Scientist: The surface this nanobody covers on human calsequestrin-2 runs from lysine-rich helices across loops and short strands, with a patch of helical glutamates at its edge.

The target sequence is: LNFPTYDGKDRVVSLSEKNFKQVLKKYDLLCLYYHEPVSSDKVTQKQFQLKEIVLELVAQVLEHKAIGFVMVDAKKEAKLAKKLGFDEEGSLYILKGDRTIEFDGEFAADVLVEFLLDLIEDPVEIISSKLEVQAFERIEDYIKLIGFFKSEDSEYYKAFEEAAEHFQPYIKFFATFDKGVAKKLSLKMNEVDFYEPFMDEPIAIPNKPYTEEELVEFVKEHQRPTLRRLRPEEMFETWEDDLNGIHIVAFAEKSDPDGYEFLEILKQVARDNTDNPDLSILWIDPDDFPLLVAYWEKTFKIDLFRPQIGVVNVTDADSVWMEIPDDDDLPTAEELEDWIEDVLSGKIN

The starting nanobody is: QVQLQESGGGLVQAGGSLRLSCTTSGFKLYRYAFSWFRQAPGEEREFVGAISWSGGSTDYADSVKGRFTISRDNAKNTFYLQMNSLKTEDTAVYYCAASKYRYFDYTPSEYDYWGQGTQVTVSS

In silico complex, binder last:
Amino acid sequence: LNFPTYDGKDRVVSLSEKNFKQVLKKYDLLCLYYHEPVSSDKVTQKQFQLKEIVLELVAQVLEHKAIGFVMVDAKKEAKLAKKLGFDEEGSLYILKGDRTIEFDGEFAADVLVEFLLDLIEDPVEIISSKLEVQAFERIEDYIKLIGFFKSEDSEYYKAFEEAAEHFQPYIKFFATFDKGVAKKLSLKMNEVDFYEPFMDEPIAIPNKPYTEEELVEFVKEHQRPTLRRLRPEEMFETWEDDLNGIHIVAFAEKSDPDGYEFLEILKQVARDNTDNPDLSILWIDPDDFPLLVAYWEKTFKIDLFRPQIGVVNVTDADSVWMEIPDDDDLPTAEELEDWIEDVLSGKIN
Amino acid sequence: QVQLQESGGGLVQAGGSLRLSCTTSGFKLYRYAFSWFRQAPGEEREFVGAISWSGGSTDYADSVKGRFTISRDNAKNTFYLQMNSLKTEDTAVYYCAASKYRYFDYTPSEYDYWGQGTQVTVSS
């Protein structure tokens, strides 16, 4: 996605006690940067200016959408911040209807544009054709749910839609009202299937029909797949979801033949070990994070554009990486499983 | 159908404590800011305190700071006003209120949803 040059037009509004009610009433979706006080310190000023430019670019790109872009200075508008319930300086908040979402991803223009565009879509995508079933089936790297309901007026569809709003835009929710589609997907009336990334078979959520709360609880209990892709729009939240202070991290560039093959091996390891609750492999495609490559290469002392698997300590960022020589074949699934077992048992740390 | 209902008012000696409850229905409690107001006979409703939608931000009138605490229990759809070191000046009808907009304010006219009120009487 190529972004236009910033045209210099100020689109991001500074909120104050004088204008915030008018601004909040104007927009159904509001992107709000609750920023730290801007001091005379040159580092702080540069960091703020970079984030301000990102927001102005996003606002320019999305100018024709009904999305508001605002800033709140944590010191100058401390009373307003209290009224709005914001308590973490430096955070980006997205206000959609009665939801407040704390954005916990990379503060980058392309990431924010896609995140906001996903939020303005309906929380549930309706599938009504064979082509749409095929498109649904090709999505393998997301958690996704699909349900079969009588109509959009069904109380069970409405509960499903409310559950989808809870997880939008991170988890994909789909529904069909078409008996033919339901037959192709082996769905019974009011049944919902849960798809873990990269697995062969979905899980039929037990005890249909469901309330919103039952669906939300089920999804929360199943949010840590055995293999998951790190995504820019939630990277910090995902990183905070460690197992016993570590992440098992695998770099695999999907667009590269060796990276593609390594990812296929990782998928097989995940399928064979999906019953292990102590295992969740975090797959990182370096193409998703062009601004972080240099930082990670320096921190981990590895080449991110080659197949890599390692263990990273979340407290101090110490890491240990499996040796995969440049001129050798990729490790087998068995070699990966053995290495992973050594990590989980504490032999490697 | 949105409803707010206060309970826990009554007669208490000066220096005593009382805990008011505001039970809600028709709200997802954690998505709205809530406030307590009070009204003494012949006076306007005055702000007592508020709690943000997240529960992480509270504010209080100067007259009650350090003595009153607002809290919430989302599982019970209830928020509370703990009143300690009560004074005769605290005698009033206490109201809970919710804003249609996810912010709290100090002015009663900014609130769309009100409870019926509960009487607190502090005797010397």

Numbering is sequential along each chain and follows no antibody scheme. How do the two meet?

Colleague: Structures and outcomes here are computed rather than measured, with each replacement's effect inferred from how the modelled interface is rated. CDR3 makes most of the contacts. The binder's Tyr103 rests against target Phe20, Lys21, Leu24, Lys83 and Leu84, while its Asp105 and Glu110 pair with target lysines. Its Arg102 reaches the target stretch from Leu95 to Thr100. CDR2 lies along target Lys82 and Leu84, and Arg31 in CDR1 pairs with target Asp98.

Scientist: Taking the best design so far as the reference, we begin with the starting nanobody. What does F27R+K28T+Y30S do in CDR1?

Colleague: It scores about level with the reference and is not kept. Binder Arg27 forms a salt bridge with target Glu213, where phenylalanine has no lasting contact. Thr28 gives up the lysine's glancing touch on target Glu212, and position 30 stays off the target. Elsewhere, binder Arg31 gains contact with target Thr100 but loses its salt bridge to Asp98, so gains and losses may cancel.

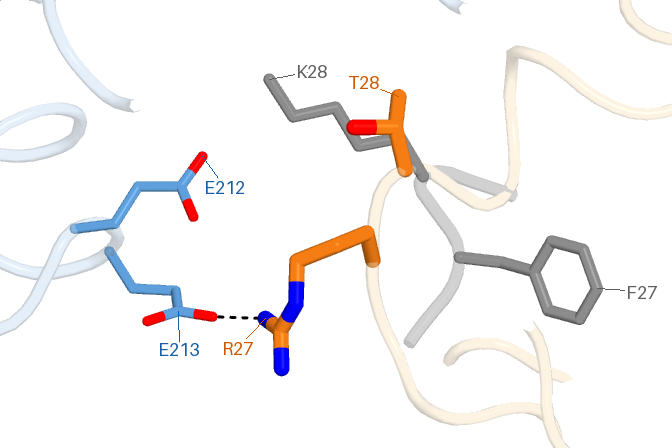
F27R+K28T near target Glu212 and Glu213, with the old binder laid onto the new pose, old side chains in gray, new ones in orange and target residues in blue. In every panel, a dashed line is a polar contact in that particular model; a bond that most other predictions lack is treated as absent in the text.

Scientist: What about D105T in CDR3?

Colleague: Predicted binding is weaker, so the aspartate stays. In the reference, binder Asp105 forms salt bridges with target Lys21 and Lys83, linking two helical parts of the site. With threonine, the binder cannot be placed reliably, so its new contacts are unknown. A likely explanation is that a neutral hydroxyl cannot stand in for a negative charge between these lysines.

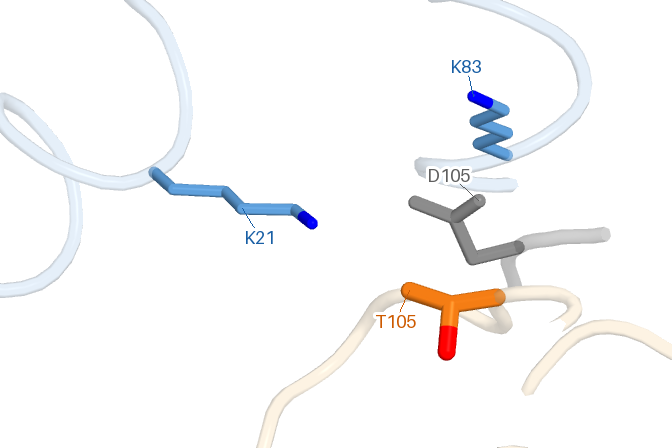
D105T with target Lys21 and Lys83.

Scientist: And Y30D alone, back in CDR1?

Colleague: This design scores far above the reference and takes its place. Neither tyrosine nor aspartate at binder position 30 holds a contact with the target. Binder Arg102 even loses its hydrogen bond to target Thr100, and binder Tyr106 leaves target Lys79, so the contacts do not explain the gain. Aspartate might influence the loop's shape or the binder's charge balance. Simply removing tyrosine may not suffice, since serine there brings no gain, although that design has other replacements too.

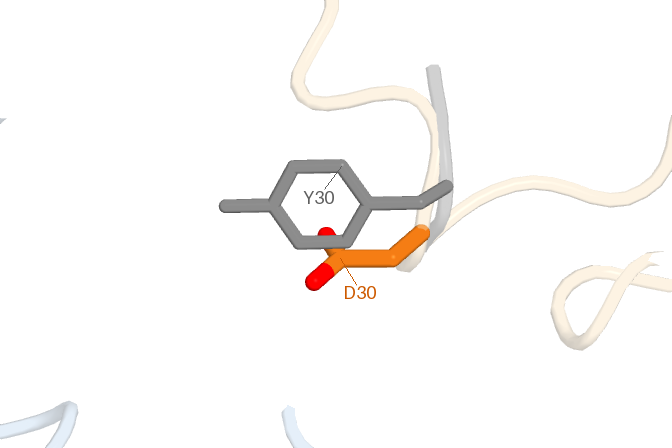
Y30D, with no target residue close enough to be drawn.

Scientist: With Asp30 carried forward, how does S54K in CDR2 fare?

Colleague: It is predicted to impair binding and is dropped. Binder Ser54 hydrogen-bonds to the backbone of target Gly85. Lysine exchanges that bond for salt bridges with target Asp87 and Glu102, while binder Asp59 loses its salt bridge to target Lys82. A small polar group close to the backbone may suit this spot better than a long, flexible side chain. Exposed salt bridges often add little, because water already solvates both charges well.

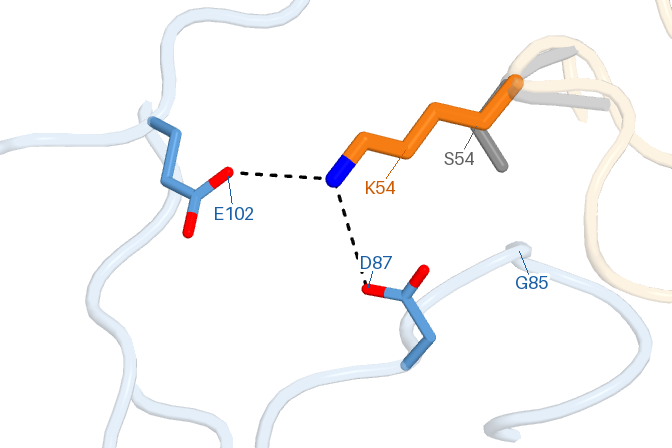
S54K with target Gly85, Asp87 and Glu102.

Scientist: What happens with K28H in CDR1?

Colleague: Predicted binding is essentially unchanged, and the reference keeps lysine. Binder Lys28 now has a salt bridge with target Glu212, which the shorter, mostly neutral histidine only grazes. Binder Tyr106 also regains target Lys79, and binder Arg31 is no longer close to the like charge of target Arg99. Either the salt bridge contributes little or these shifts make up for it.

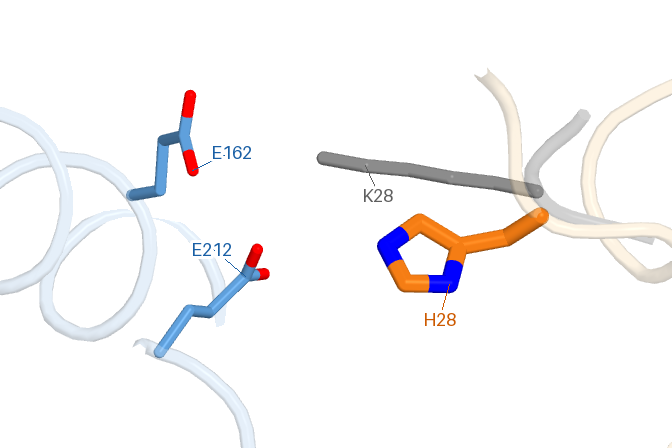
K28H with target Glu162 and Glu212.

Scientist: And A98T, at the base of CDR3?

Colleague: That replacement is predicted to stabilize the complex, making Y30D+A98T the reference. Binder position 98 has no persistent target contact before or after. Elsewhere, binder Tyr32 settles against target Asp98, and binder Arg102 gains hydrogen bonds to target Thr100 and the backbone of Arg99. Arg102 also stops resting on target Asp98, and binder Tyr101 leaves target Lys25. The effect is probably indirect, perhaps because a side chain larger than alanine changes how the loop is supported.

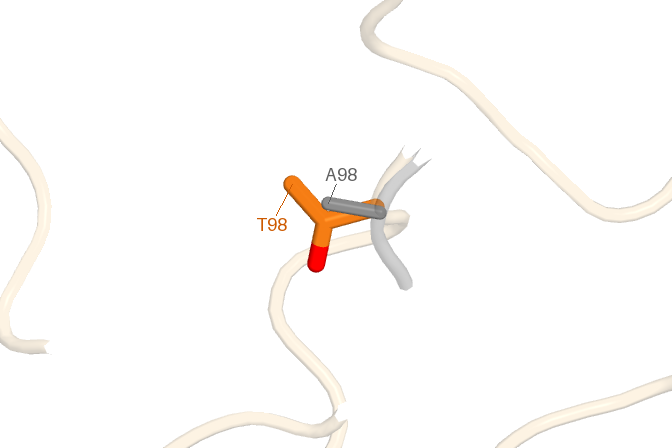
A98T, with no target residue within drawing range.

Scientist: From there, what does T98K+S99N+K100R do?

Colleague: It scores about the same, so the reference stands. None of the three original CDR3 residues engages the target, and neither do Lys98 and Asn99. Binder Arg100 comes near target Lys25, putting two positive charges together, while binder Asp105 gains a salt bridge with target Lys83. These effects could offset each other.

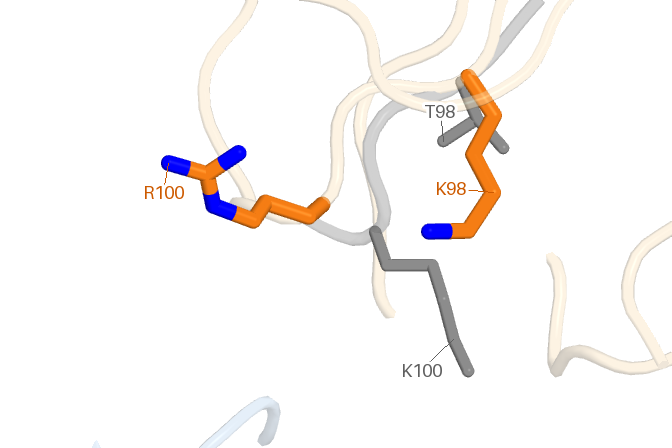
The T98K+K100R replacements, with no target residue drawn.

Scientist: Suppose the combination is T98K+K100R+S109Y?

Colleague: Predicted binding hardly moves, and this design is also set aside. All three CDR3 positions lack a stable target contact on either side of the change. The salt bridge from binder Asp105 to target Lys83 appears again, this time without the like-charge approach, which suggests that its appearance is not enough to lift a design.

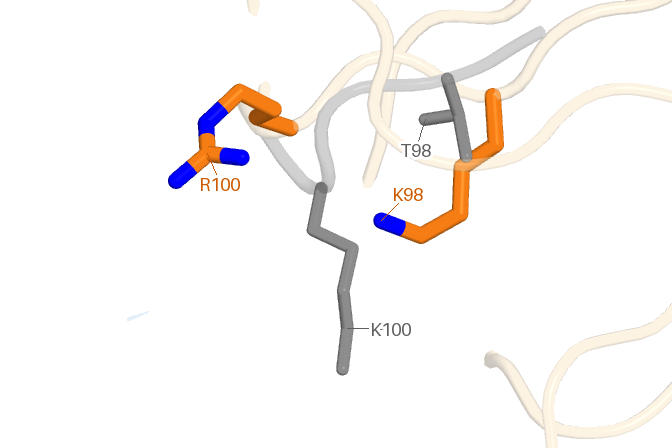
T98K+K100R in this design, with no target residue near enough to show.

Scientist: How about K28R+G56S+S57T, across CDR1 and CDR2?

Colleague: It scores on a par with the reference and is not carried forward. Binder Lys28 pairs with target Glu162 and Glu212. Arginine keeps the Glu212 bridge, loses the other, and lies against target His166 with a hydrogen bond. Binder Ser56 hydrogen-bonds to target Asp87, which glycine only brushes. Binder Thr57 keeps the serine's contact with target Gly85 and adds packing and a backbone hydrogen bond at Lys82. Added contacts need not mean stronger predicted binding, perhaps because new hydrogen bonds replace ones made with water.

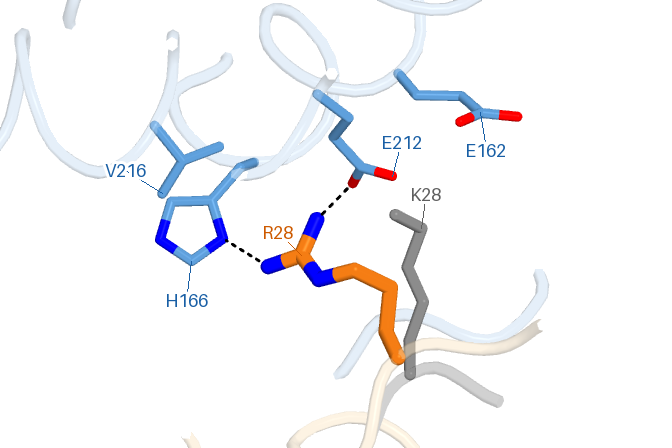
K28R with target Glu162, His166, Glu212 and Val216.

Scientist: What comes of F27Y+T98K+K100R?

Colleague: No real change in binding is predicted, so the reference remains. These binder positions stay clear of the target with old and new side chains alike. Binder Lys28 swaps target Glu162 for Glu213, Arg31 gains a salt bridge to target Glu212, and Trp53 meets target Gly85, while Arg102 loses its hydrogen bond to target Thr100. CDR1 seems able to change partners along the acidic patch with little net effect.

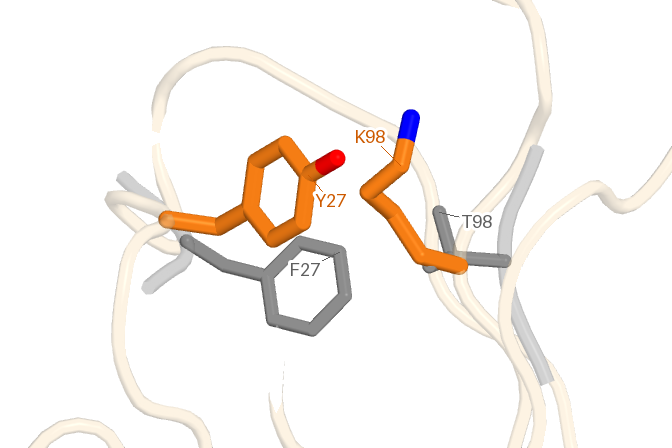
F27Y+T98K, with no target residue close enough to appear.

Scientist: And G56S+S57T+Y101W?

Colleague: The design roughly ties with the reference and is not adopted. Binder Ser56 again turns a faint touch on target Asp87 into a hydrogen bond, and Thr57 adds target Lys82 to the existing Gly85 contact. Neither tyrosine nor tryptophan at binder position 101 holds onto the target here. Binder Asp105 gains its bridge to target Lys83, while Lys28 loses target Glu162. In both designs containing it, the CDR2 pair appears tolerated without evident benefit.

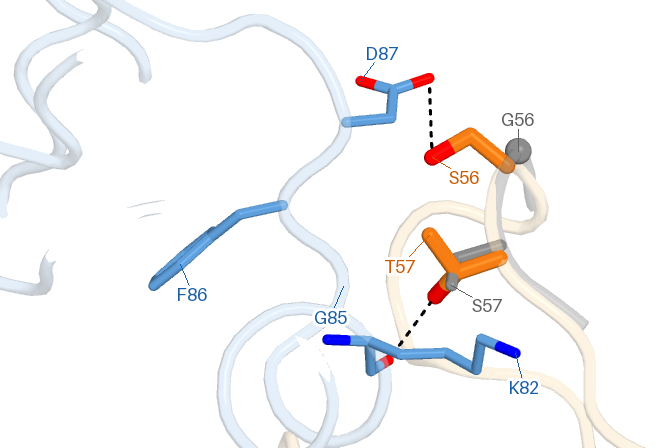
G56S+S57T with target Lys82, Gly85, Phe86 and Asp87.

Scientist: What does T98K+K100T give?

Colleague: Predicted binding is slightly stronger, and this becomes the reference. Neither binder position contacts the target consistently, before or after. New packing appears elsewhere, with binder Trp53 on target Gly85, Tyr101 on target Lys25 and Arg102 on target Asp98. Designs containing T98K+K100R add a positive charge and stay level, whereas this pair only relocates one. That might suit a lysine-rich surface, but neither replacement is tested alone, so the small gain belongs to the pair.

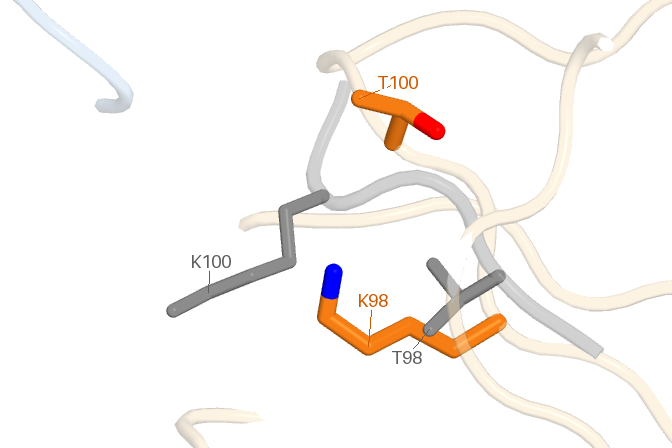
T98K+K100T, with no target residue near enough to be drawn.

Scientist: On that background, what about Y101W+S109D?

Colleague: It scores slightly below the reference, which is retained. Binder Tyr101 now leans on target Lys25, and tryptophan loses that contact. Binder Trp53 also comes away from target Gly85, while position 109 remains out of contact. An aromatic ring can pack along a lysine's carbon chain, and the bulkier indole may fit less well here, though Asp109 could also contribute.

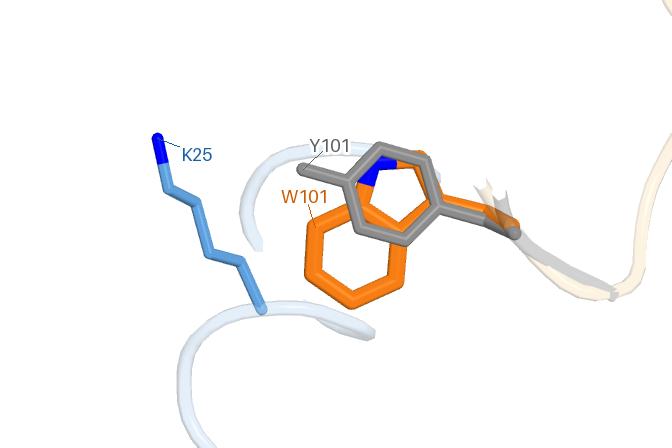
Y101W with target Lys25.

Scientist: And S52Y+R102T, in CDR2 and CDR3?

Colleague: The pair is predicted to destabilize the complex severely and is rejected. Binder Arg102 lies against target Leu95 and Asp98, hydrogen-bonding to Thr100 and the backbones of Gly97 and Arg99. Binder Ser52 just skims target Lys82 and Gly85. The altered binder has no dependable placement from which to read contacts. Threonine probably cannot reproduce the arginine's reach and hydrogen bonds, and tyrosine may crowd the serine's space, but their effects cannot be separated.

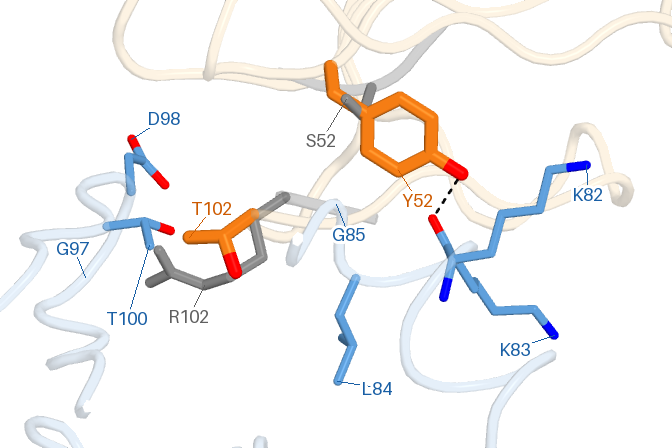
S52Y+R102T with target Lys82, Lys83, Leu84, Gly85, Gly97, Asp98 and Thr100.

Scientist: Which design comes out best overall?

Colleague: The one carrying Y30D+A98K+K100T relative to the start. It scores far above the starting nanobody, and its interface is predicted with confidence.

Its sequence is: QVQLQESGGGLVQAGGSLRLSCTTSGFKLDRYAFSWFRQAPGEEREFVGAISWSGGSTDYADSVKGRFTISRDNAKNTFYLQMNSLKTEDTAVYYCAKSTYRYFDYTPSEYDYWGQGTQVTVSS

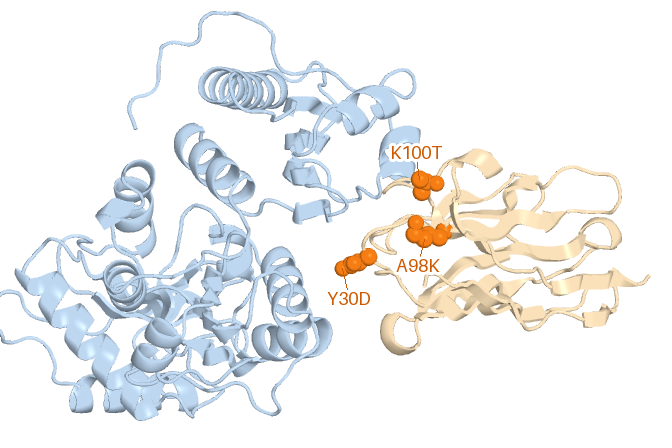
The whole final complex, with the target pale blue, the binder pale orange and the Y30D+A98K+K100T side chains as orange spheres.

Scientist: So what does this target want from a binder?

Colleague: The predictions favor aromatic and acidic side chains against the lysine-rich helices. Binder Tyr103 covers the patch around target Phe20, Leu24 and Leu84, while Tyr101, Phe104 and Tyr106 rest on target lysines. Binder Asp59, Asp105 and Glu110 meet the charges of target Lys82, Lys83 and Lys21, though only Asp105 is tested directly. Around target Asp98, the favored design places its Arg31, Tyr32 and the long hydrogen-bond donor Arg102. Along the target backbone from Lys82 to Gly85, it uses Trp53 and the small polar Ser54 and Ser57.

The predicted gains come from binder positions without direct contacts: aspartate at 30 above all, then threonine at 98, slightly bettered by lysine at 98 together with threonine at 100. Reworking contacts with the glutamate patch offers little. The predictions argue against neutralizing Asp105, putting lysine at 54, or combining a bulky residue at 52 with the loss of Arg102.